The chemical problem at this site is to satisfy two different surfaces at once. The target, a peptidase inhibitor family I36 protein from Streptomycetaceae, presents β-strands whose backbone groups can pair with a binder loop, and beside them a patch where bulky aromatic rings sit close to an acidic side chain. A binder needs backbone groups placed to pair with the strands, greasy or aromatic side chains to cover the rings, and something to answer the acid.

The binder is a nanobody. Its structures were modelled and its changes ranked by computed interface scores; nothing here was measured in a laboratory, so real binding remains unknown. Residues are numbered sequentially along each chain, not by an antibody scheme.

Target sequence: MAAAFLAGSSGSASADSSDCKSGWVCLWDYPGYDGAAWSAASGPGYYTVGSKVQGKVSSIWNNSSRTVYLWSECDNYIVLGPGASVYDLSDYNCGGTVYNTWNNRTDSLDIV
Starting nanobody: QVQLVESGGGSVQPGESLRLSCQASGRDSNLDFMAWYRQAPGKQRELVARIFPGDIKQYGDSAWGRFTISRDNTRNTVYLQMTSLNVEDTAVYYCNGGLDSPGLVGINKMYWGRGTQVTVSS

A model of the two together, with the target as the first chain:
Amino acid sequence: MAAAFLAGSSGSASADSSDCKSGWVCLWDYPGYDGAAWSAASGPGYYTVGSKVQGKVSSIWNNSSRTVYLWSECDNYIVLGPGASVYDLSDYNCGGTVYNTWNNRTDSLDIV
Amino acid sequence: QVQLVESGGGSVQPGESLRLSCQASGRDSNLDFMAWYRQAPGKQRELVARIFPGDIKQYGDSAWGRFTISRDNTRNTVYLQMTSLNVEDTAVYYCNGGLDSPGLVGINKMYWGRGTQVTVSS
């Protein structure tokens, strides 16, 4: 059973890194921790990316003390240590032949 | 390179149990995480269960309450105990795992087994 995301409503204002509270793992639709579509999770668990940011995730900040594993249909996976972030997922090659980069590909994550 | 070899698949009737095993071998076969995925005909591959260091376990929606993942690090082997099987559990079950990556942001190759068929039919 996947845990629910805490934030990331399709609200009227664009979110940025100041909206990502301590202990949260935050995902945004634009590079640079920015965008109207965003979502957050906290606490250990397996999380599927919800409809707010599904197919849109371009940046991620692990503002937690835990290790985060990112999953996709890529042939590889991404690990974020505590405090780590990815400014632009388009900088990360998918490692296979189906997709070019990780941009817009994150399907789920584990917070460990 | 790491090789993952699954075993324990087969045909069973609804309500029965199976235990799948997957052994990692090769250089650097002490994987960081190990996992089971499955793919039924005409469906996308989905997570069944994953196990991380420290015996931390995460389950996909299909496995909740019926399946248990466990790991024997001295044998580099991961297990999936499946109970109360039904026809919807019919799929190829794949072993999956990955190595540690140093640093704050790592991008790492995943390794996959060839899969083992589980068939549930009356």

In the starting model, CDR3 ran along the target's strands, with backbone hydrogen bonds from Leu99, Leu104, Gly106 and Asn108 to target Tyr77, Gly81, Val79 and Tyr77 respectively. Phe33 in CDR1 and Phe52 in CDR2 covered target Tyr69 and Trp71, while Arg50 in CDR2 formed a salt bridge with target Asp110. Each round below was compared with the working design, meaning the best design up to that point.

The first round combined two CDR3 mutations, Gly98→Thr and Gly106→Gln. Gly98 only grazed target Tyr77, and Gly106 paired backbone to backbone with target Val79. The double mutant was predicted to bind far worse, so the start remained the working design. Thr98 now rested against Tyr77, and Gln106 kept its backbone pairing while adding side-chain contact with Val79. However, framework contacts from Leu47 and Asp61 to target Tyr46 and Ala2 disappeared. Side chains where glycine had none may have disturbed the fit.

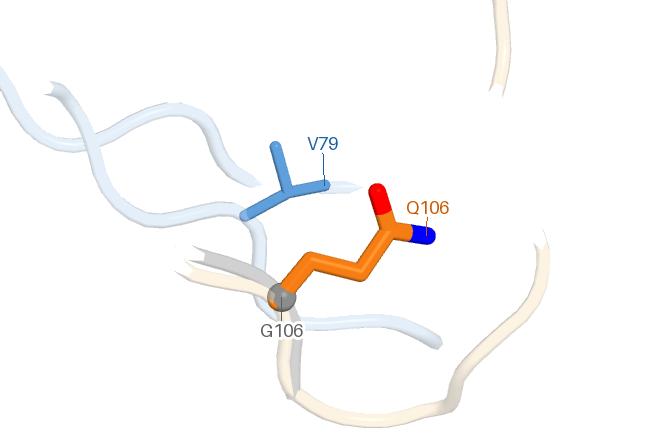
Binder mutation Gly106→Gln beside target Val79, with the old side chain in gray, the new one in orange and the target in blue. In every panel, a dashed line is a polar contact in that particular model; only those that persist from model to model count as bonds in the text.

The next round changed CDR2, with Phe52→Gln and Ile56→Tyr. Phe52 lay against target Tyr69, Trp71, Asp110 and Val112; Ile56 also touched Val112. The pair scored level with the working design, which was kept. Gln52 held on to Tyr69 and Asp110 only, while Tyr56 still covered Val112. Binder Asp100 gained hydrogen bonds to Tyr69 and Tyr77, which may have offset the lost aromatic contact.

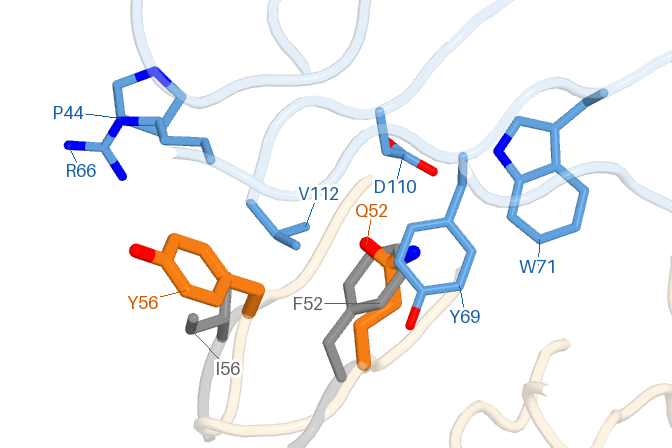
Binder mutations Phe52→Gln and Ile56→Tyr near target Tyr69, Trp71, Asp110 and Val112.

Arg50→Lys in CDR2 was then paired with Gly98→Glu in CDR3. Arg50 contacted target Trp71 and bridged to Asp110, and Gly98 skimmed Tyr77. Together they were computed to be unfavorable, and the working design stood. The nanobody adopted a different pose in which neither new residue held a lasting contact. Lysine keeps the positive charge, so charge alone was evidently not enough, but the two mutations cannot be separated.

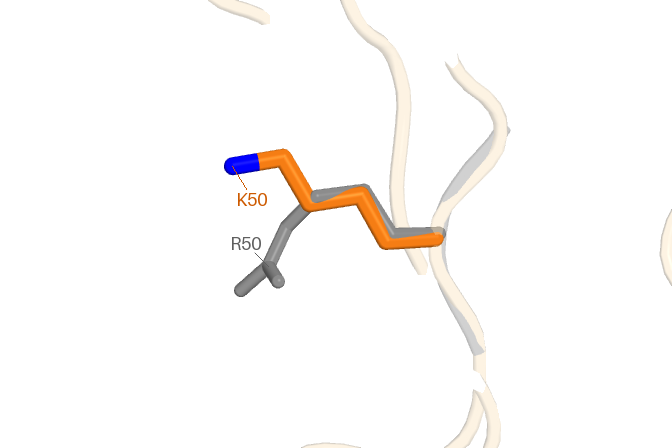
Binder mutation Arg50→Lys, with the old binder laid onto the new pose and no target residue close enough to be drawn.

Another round made three CDR3 mutations: Gly98→Met, Leu104→Thr and Gly106→Val. Leu104 paired its backbone with target Gly81 and covered Ala84; the two glycines had the roles already described. The triple mutant was expected to hurt binding badly, and was set aside. Met98 reached Trp71 and Tyr77, and both backbone pairings survived, as did the Ala84 contact. But Phe52 lost Trp71, perhaps because Met98 competed for the same ring.

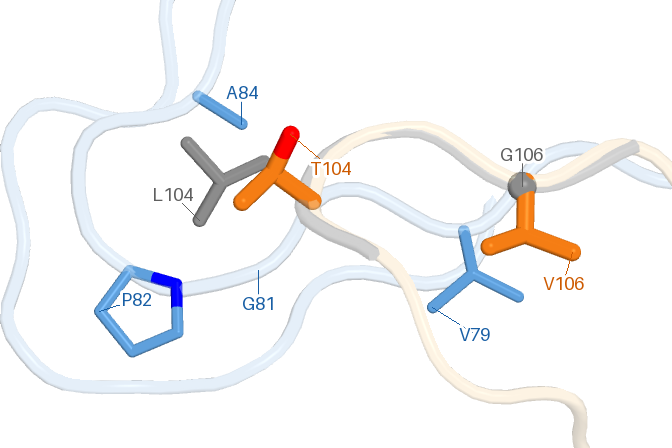
Binder mutations Leu104→Thr and Gly106→Val near target Val79, Gly81 and Ala84.

Two CDR2 mutations followed, Phe52→Tyr and Tyr59→Phe. Phe52 had its broad aromatic contact, whereas Tyr59 lay only lightly against target Met1 and Tyr46. This version underperformed the working design in silico and was not carried forward. Tyr52 kept all the old contacts and added hydrogen bonds to Trp71 and Asp110, and Phe59 gained a backbone pairing with Met1. The loss of contacts from Leu47, Gln58 and Asp61 may have outweighed those gains.

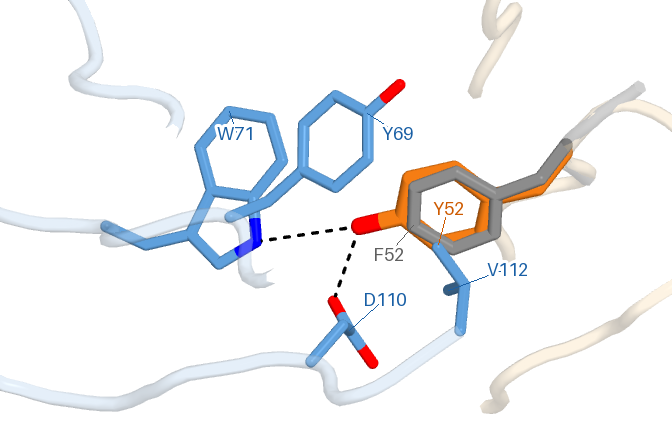
Binder mutation Phe52→Tyr near target Tyr69, Trp71, Asp110 and Val112.

Phe33→Leu in CDR1 was tested with Leu99→Trp in CDR3. Phe33 covered Tyr69, Trp71 and Tyr77; Leu99 used its backbone to hydrogen-bond Tyr77. No real difference was predicted, and the working design stayed as it was. Leu33 let go of Tyr77, while Trp99 retained the backbone bond. Asp100 picked up Tyr69 as Asp32 released it, a trade that may explain the near-even result.

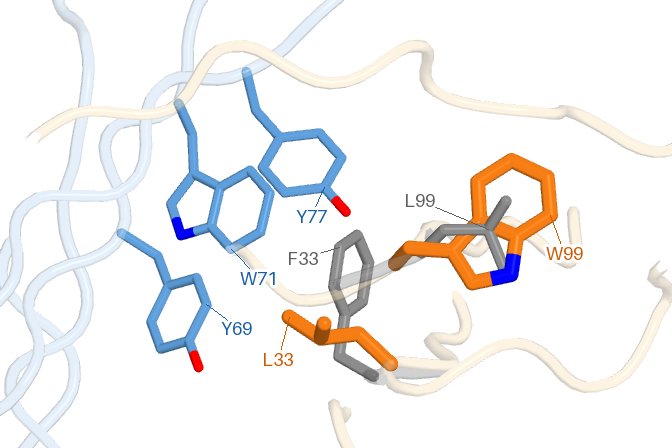
Binder mutations Phe33→Leu and Leu99→Trp near target Tyr69, Trp71 and Tyr77.

The following round brought in two large aromatics, Gln58→Phe in CDR2 and Gly98→Trp in CDR3. Gln58 rested on target Gly45, and Gly98 hardly met Tyr77. The result scored far below the working design, which was retained. Phe58 spread over Gly45, Tyr46, Asp110, Ile111 and Val112, and Trp98 covered Trp71 and Tyr77. Phe33 lost those same two rings, so Trp98 may have crowded it out.

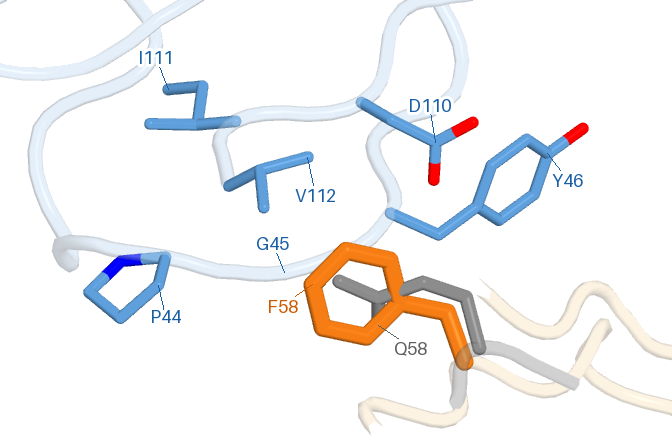
Binder mutation Gln58→Phe near target Gly45, Tyr46, Asp110, Ile111 and Val112.

Next came Leu104→Pro and Met110→Ala, both in CDR3. Leu104 paired with Gly81 and covered Ala84, and Met110 lay across Trp71, Asn76 and Tyr77. This pair was predicted to bind better and became the working design. Pro104 kept the backbone pairing but gave up Ala84. Ala110 still touched Tyr77 and gained a backbone pairing with target Asp75, which may have repaid the lost side-chain contact. Which mutation mattered more is unresolved.

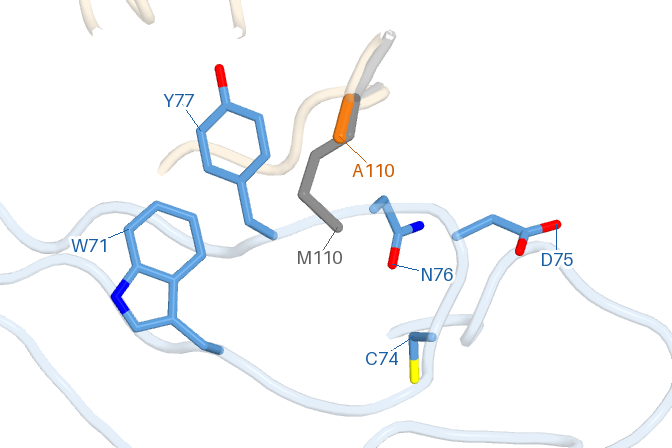
Binder mutation Met110→Ala near target Trp71, Asp75, Asn76 and Tyr77.

On that background, Asp32→Ser in CDR1 was joined by Ile107→Val in CDR3. Asp32 had been hydrogen-bonded to Tyr69, and Ile107 sat against Asn76, Ile78 and Tyr92. The combination outperformed its parent in silico and was carried forward. Ser32 made no lasting contact, and Val107 kept Asn76 and Tyr92. Asp100 now hydrogen-bonded both Tyr69 and Tyr77, plausibly making up for the lost Asp32 bond.

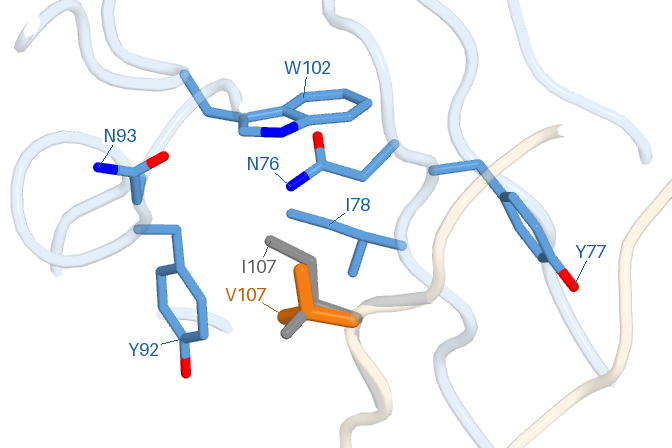
Binder mutation Ile107→Val near target Asn76, Tyr77, Ile78 and Tyr92.

Gln58→Arg in CDR2 was then combined with Asn108→Val in CDR3. In the working design Gln58 touched Gly45 and Asp110 and hydrogen-bonded the backbone of Ile111; Asn108 paired with the backbone of Tyr77 and lay against it. The outcome was essentially a tie, so nothing was adopted. Arg58 formed a salt bridge with Asp110, as opposite charges would suggest, and Val108 preserved Asn108's contacts. Against this, Asp100 lost Tyr69 and Ile56 lost Val112.

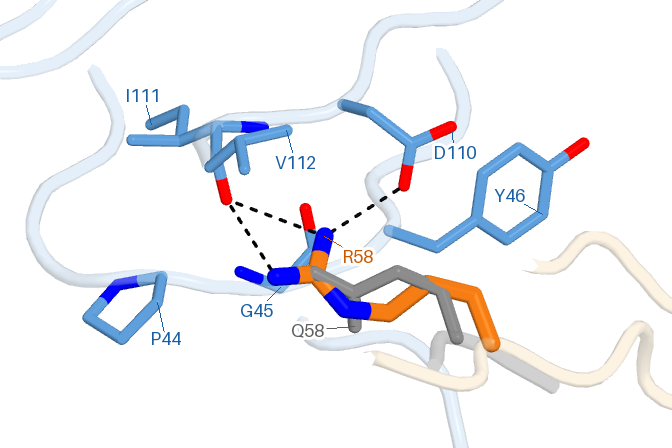
Binder mutation Gln58→Arg near target Gly45, Tyr46, Asp110, Ile111 and Val112.

Gly98→Asp and Asp100→Glu altered neighboring parts of CDR3. Gly98 was still little more than a bystander near Tyr77, whereas Asp100 bonded to Tyr69 and Tyr77. The double mutant was computed to be strongly unfavorable and was dropped. The pose shifted, neither new side chain found a stable partner, and Leu99 lost its backbone bond to Tyr77. Glutamate has the same charge as aspartate but is longer, so size may matter at position 100.

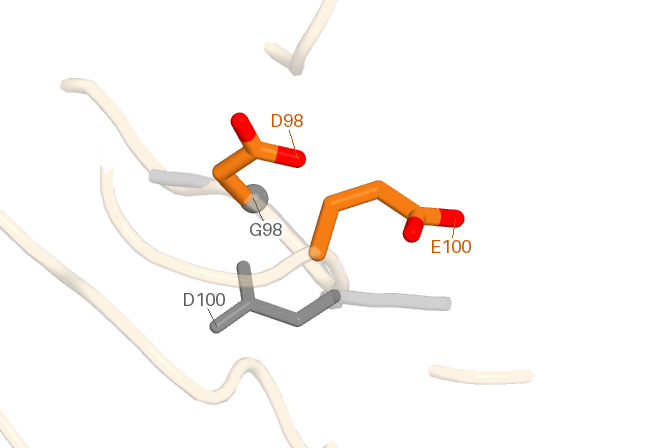
Binder mutations Gly98→Asp and Asp100→Glu, with the old binder laid onto the new pose and no target residue close enough to be drawn.

Histidine was placed at two sites by Phe52→His in CDR2 and Val107→His in CDR3. Phe52 covered Tyr69, Trp71, Asp110 and Val112; Val107 touched Asn76 and Tyr92. The variant was predicted to bind worse, leaving the working design in place. In an altered pose, His52 met only Tyr92 and His107 had no durable contact. More polar side chains may suit these contacts poorly.

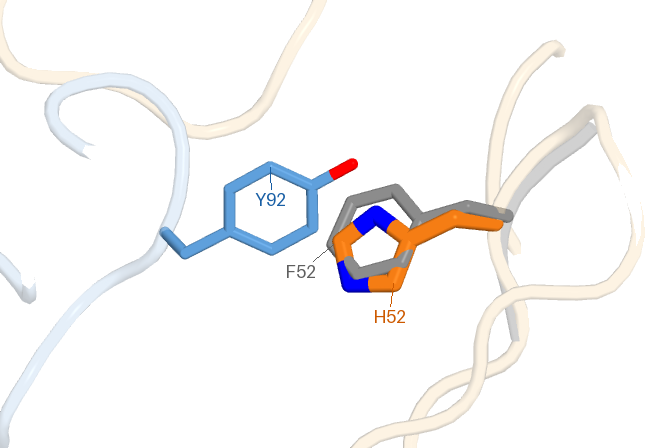
Binder mutation Phe52→His near target Tyr92, with the old binder laid onto the new pose.

Phe33→Lys and Phe52→Ser changed the two phenylalanines together. Phe33, in CDR1, now lay on Trp71 and Tyr77, and Phe52 had its usual aromatic and Val112 contacts. The variant scored far below the working design and went no further. The model no longer settled on a reliable placement, so its contacts cannot be interpreted. Losing both greasy rings is a likely cause.

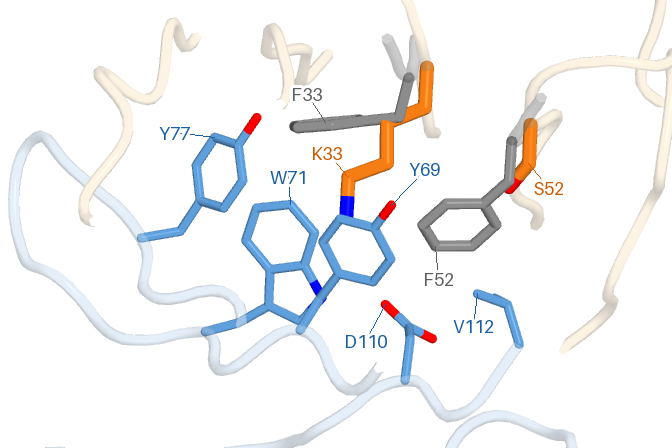
Binder mutations Phe33→Lys and Phe52→Ser near target Tyr69, Trp71, Tyr77, Asp110 and Val112.

Phe33→Leu returned, this time with Tyr59→Trp in CDR2. Phe33 covered Trp71 and Tyr77, while Tyr59 just brushed Tyr46. The pair was expected to hurt, and the working design was unchanged. Leu33 held both rings and added Tyr69; Trp59 made only glancing contact with Met1, Ala2 and Tyr46. Asp100 lost its backbone bond to Tyr77, which may have contributed.

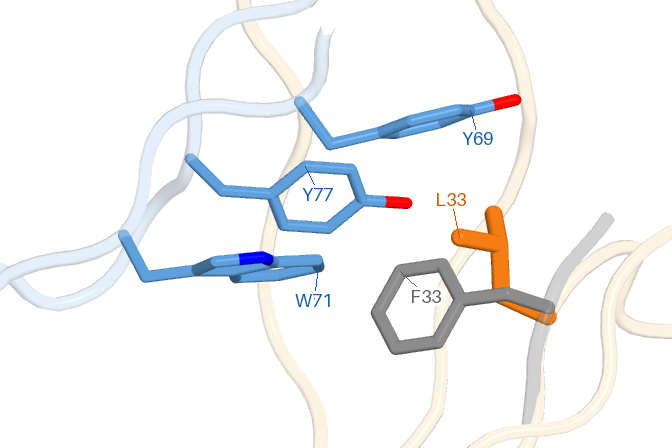
Binder mutation Phe33→Leu near target Tyr69, Trp71 and Tyr77.

Asp100→Ile and Pro104→Tyr, both in CDR3, were tried together. Asp100 bonded to Tyr69 and Tyr77, and Pro104 paired with Gly81. They were predicted to bind far worse and were rejected. Tyr104 kept the pairing and added contacts with Gly83 and Ala84, but Ile100, lacking a polar side chain, only lay against Tyr69. The lost hydrogen bonds are the likeliest reason.

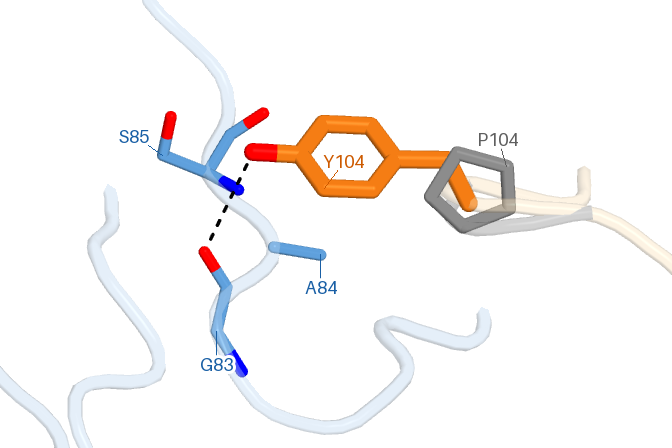
Binder mutation Pro104→Tyr near target Gly83 and Ala84.

Another CDR3 pair was Gly98→Ile with Val105→Lys. Gly98 sat near Tyr77, and Val105 covered Leu80 and Tyr92. This was computed to be highly unfavorable, so the working design held. The pose changed and neither new residue kept a partner. A charged lysine in place of a greasy valine probably fitted poorly, though Ile98 may share the blame.

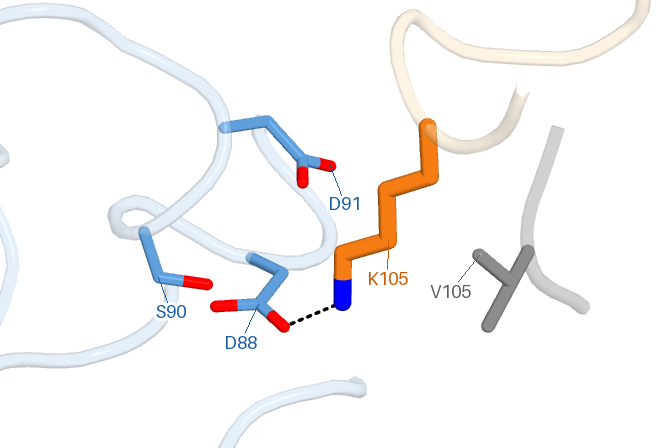
Binder mutation Val105→Lys near target Asp88, Ser90 and Asp91, with the old binder laid onto the new pose.

Ile56→Leu in CDR2 was combined with Leu99→Trp in CDR3. Ile56 touched Val112, and Leu99 supplied its backbone bond to Tyr77. The variant fell far below the working design and was discarded. In a different pose, Leu56 moved to Leu80, Val86 and Tyr92, while Trp99 lost its bond. The contacts do not show which mutation caused the move.

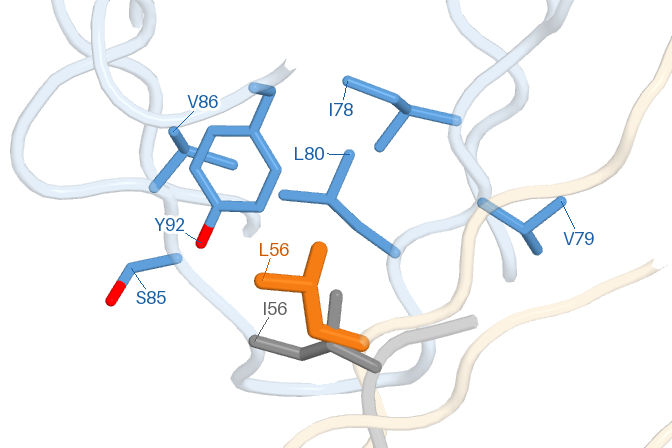
Binder mutation Ile56→Leu near target Leu80, Val86 and Tyr92, with the old binder laid onto the new pose.

Two acids entered CDR3 through Leu99→Asp and Asn108→Asp. Both original residues made backbone hydrogen bonds to Tyr77, and Asn108 also lay against that ring. The result underperformed in silico, and the working design was kept. The pose changed and both positions lost Tyr77. Added negative charge may have been unwelcome here.

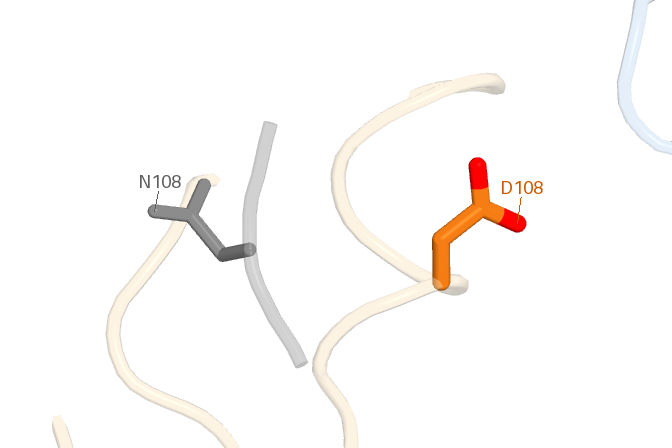
Binder mutation Asn108→Asp, with the old binder laid onto the new pose and no target residue close enough to be drawn.

Phe52→Trp in CDR2 was joined by Pro104→Ser and Gly106→Thr in CDR3. Phe52 covered Tyr69, Trp71, Asp110 and Val112, while Pro104 and Gly106 paired with the backbones of Gly81 and Val79. The triple mutant scored above its parent and became the new working design. Trp52 gave up Trp71 but gained a hydrogen bond to Tyr69; both backbone pairings persisted. Phe33 also regained Tyr69. The larger aromatic at position 52 may have helped, but no variant separates the three mutations.

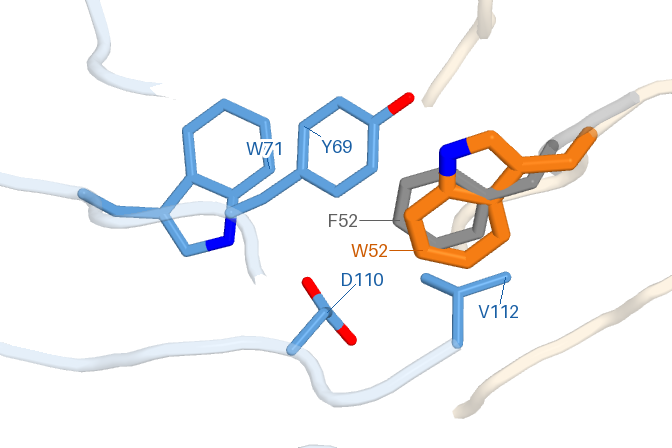
Binder mutation Phe52→Trp near target Tyr69, Trp71, Asp110 and Val112.

This was the best design overall, predicted to bind far better than the start. It carries Asp32→Ser, Phe52→Trp, Leu104→Ser, Gly106→Thr, Ile107→Val and Met110→Ala.

Final nanobody: QVQLVESGGGSVQPGESLRLSCQASGRDSNLSFMAWYRQAPGKQRELVARIWPGDIKQYGDSAWGRFTISRDNTRNTVYLQMTSLNVEDTAVYYCNGGLDSPGSVTVNKAYWGRGTQVTVSS

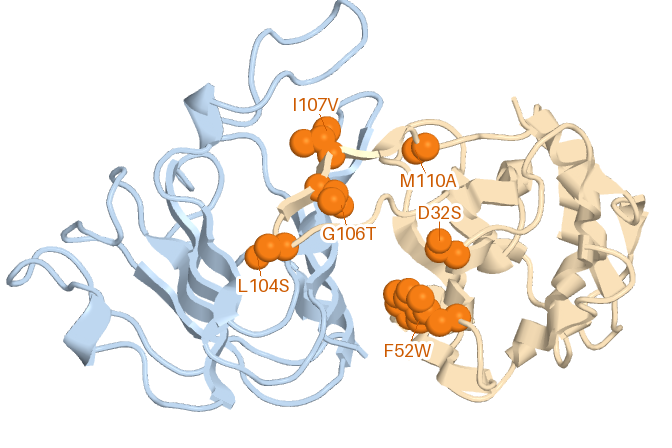
The whole final complex, with the target in pale blue, the binder in pale orange and the side chains that differ from the start as orange spheres.

The predictions favor a binder that keeps CDR3 paired with the target's strands, through the backbones of residues 99, 104, 106, 108 and 110. Small side chains suited 104 and 110 in the improved designs, and Thr106 was accepted. Gly98 is best left alone: every replacement tried there accompanied a worse score, though always with another mutation. Asp100 also looks worth keeping, since Glu and Ile both came with large losses, again in combinations.

Against the aromatic patch, position 52 favors a large ring. Trp appeared in the best design, Gln was neutral, and Tyr, His and Ser came with losses. Position 33 favors Phe; Leu was neutral once and worse once, and Lys accompanied a collapse of the model. Positions 105 and 107 seem to want modest greasy side chains such as valine, not lysine or histidine. Arg50 answers Asp110, and Lys did not replace it in the one combination tested.

The main things to avoid are bulk at Gly98, charge or strong polarity where the binder meets greasy surface, and acids at 99 and 108. More contacts did not guarantee a better prediction: several variants gained them and still scored worse, so a new contact should be weighed against what the rest of the interface gives up.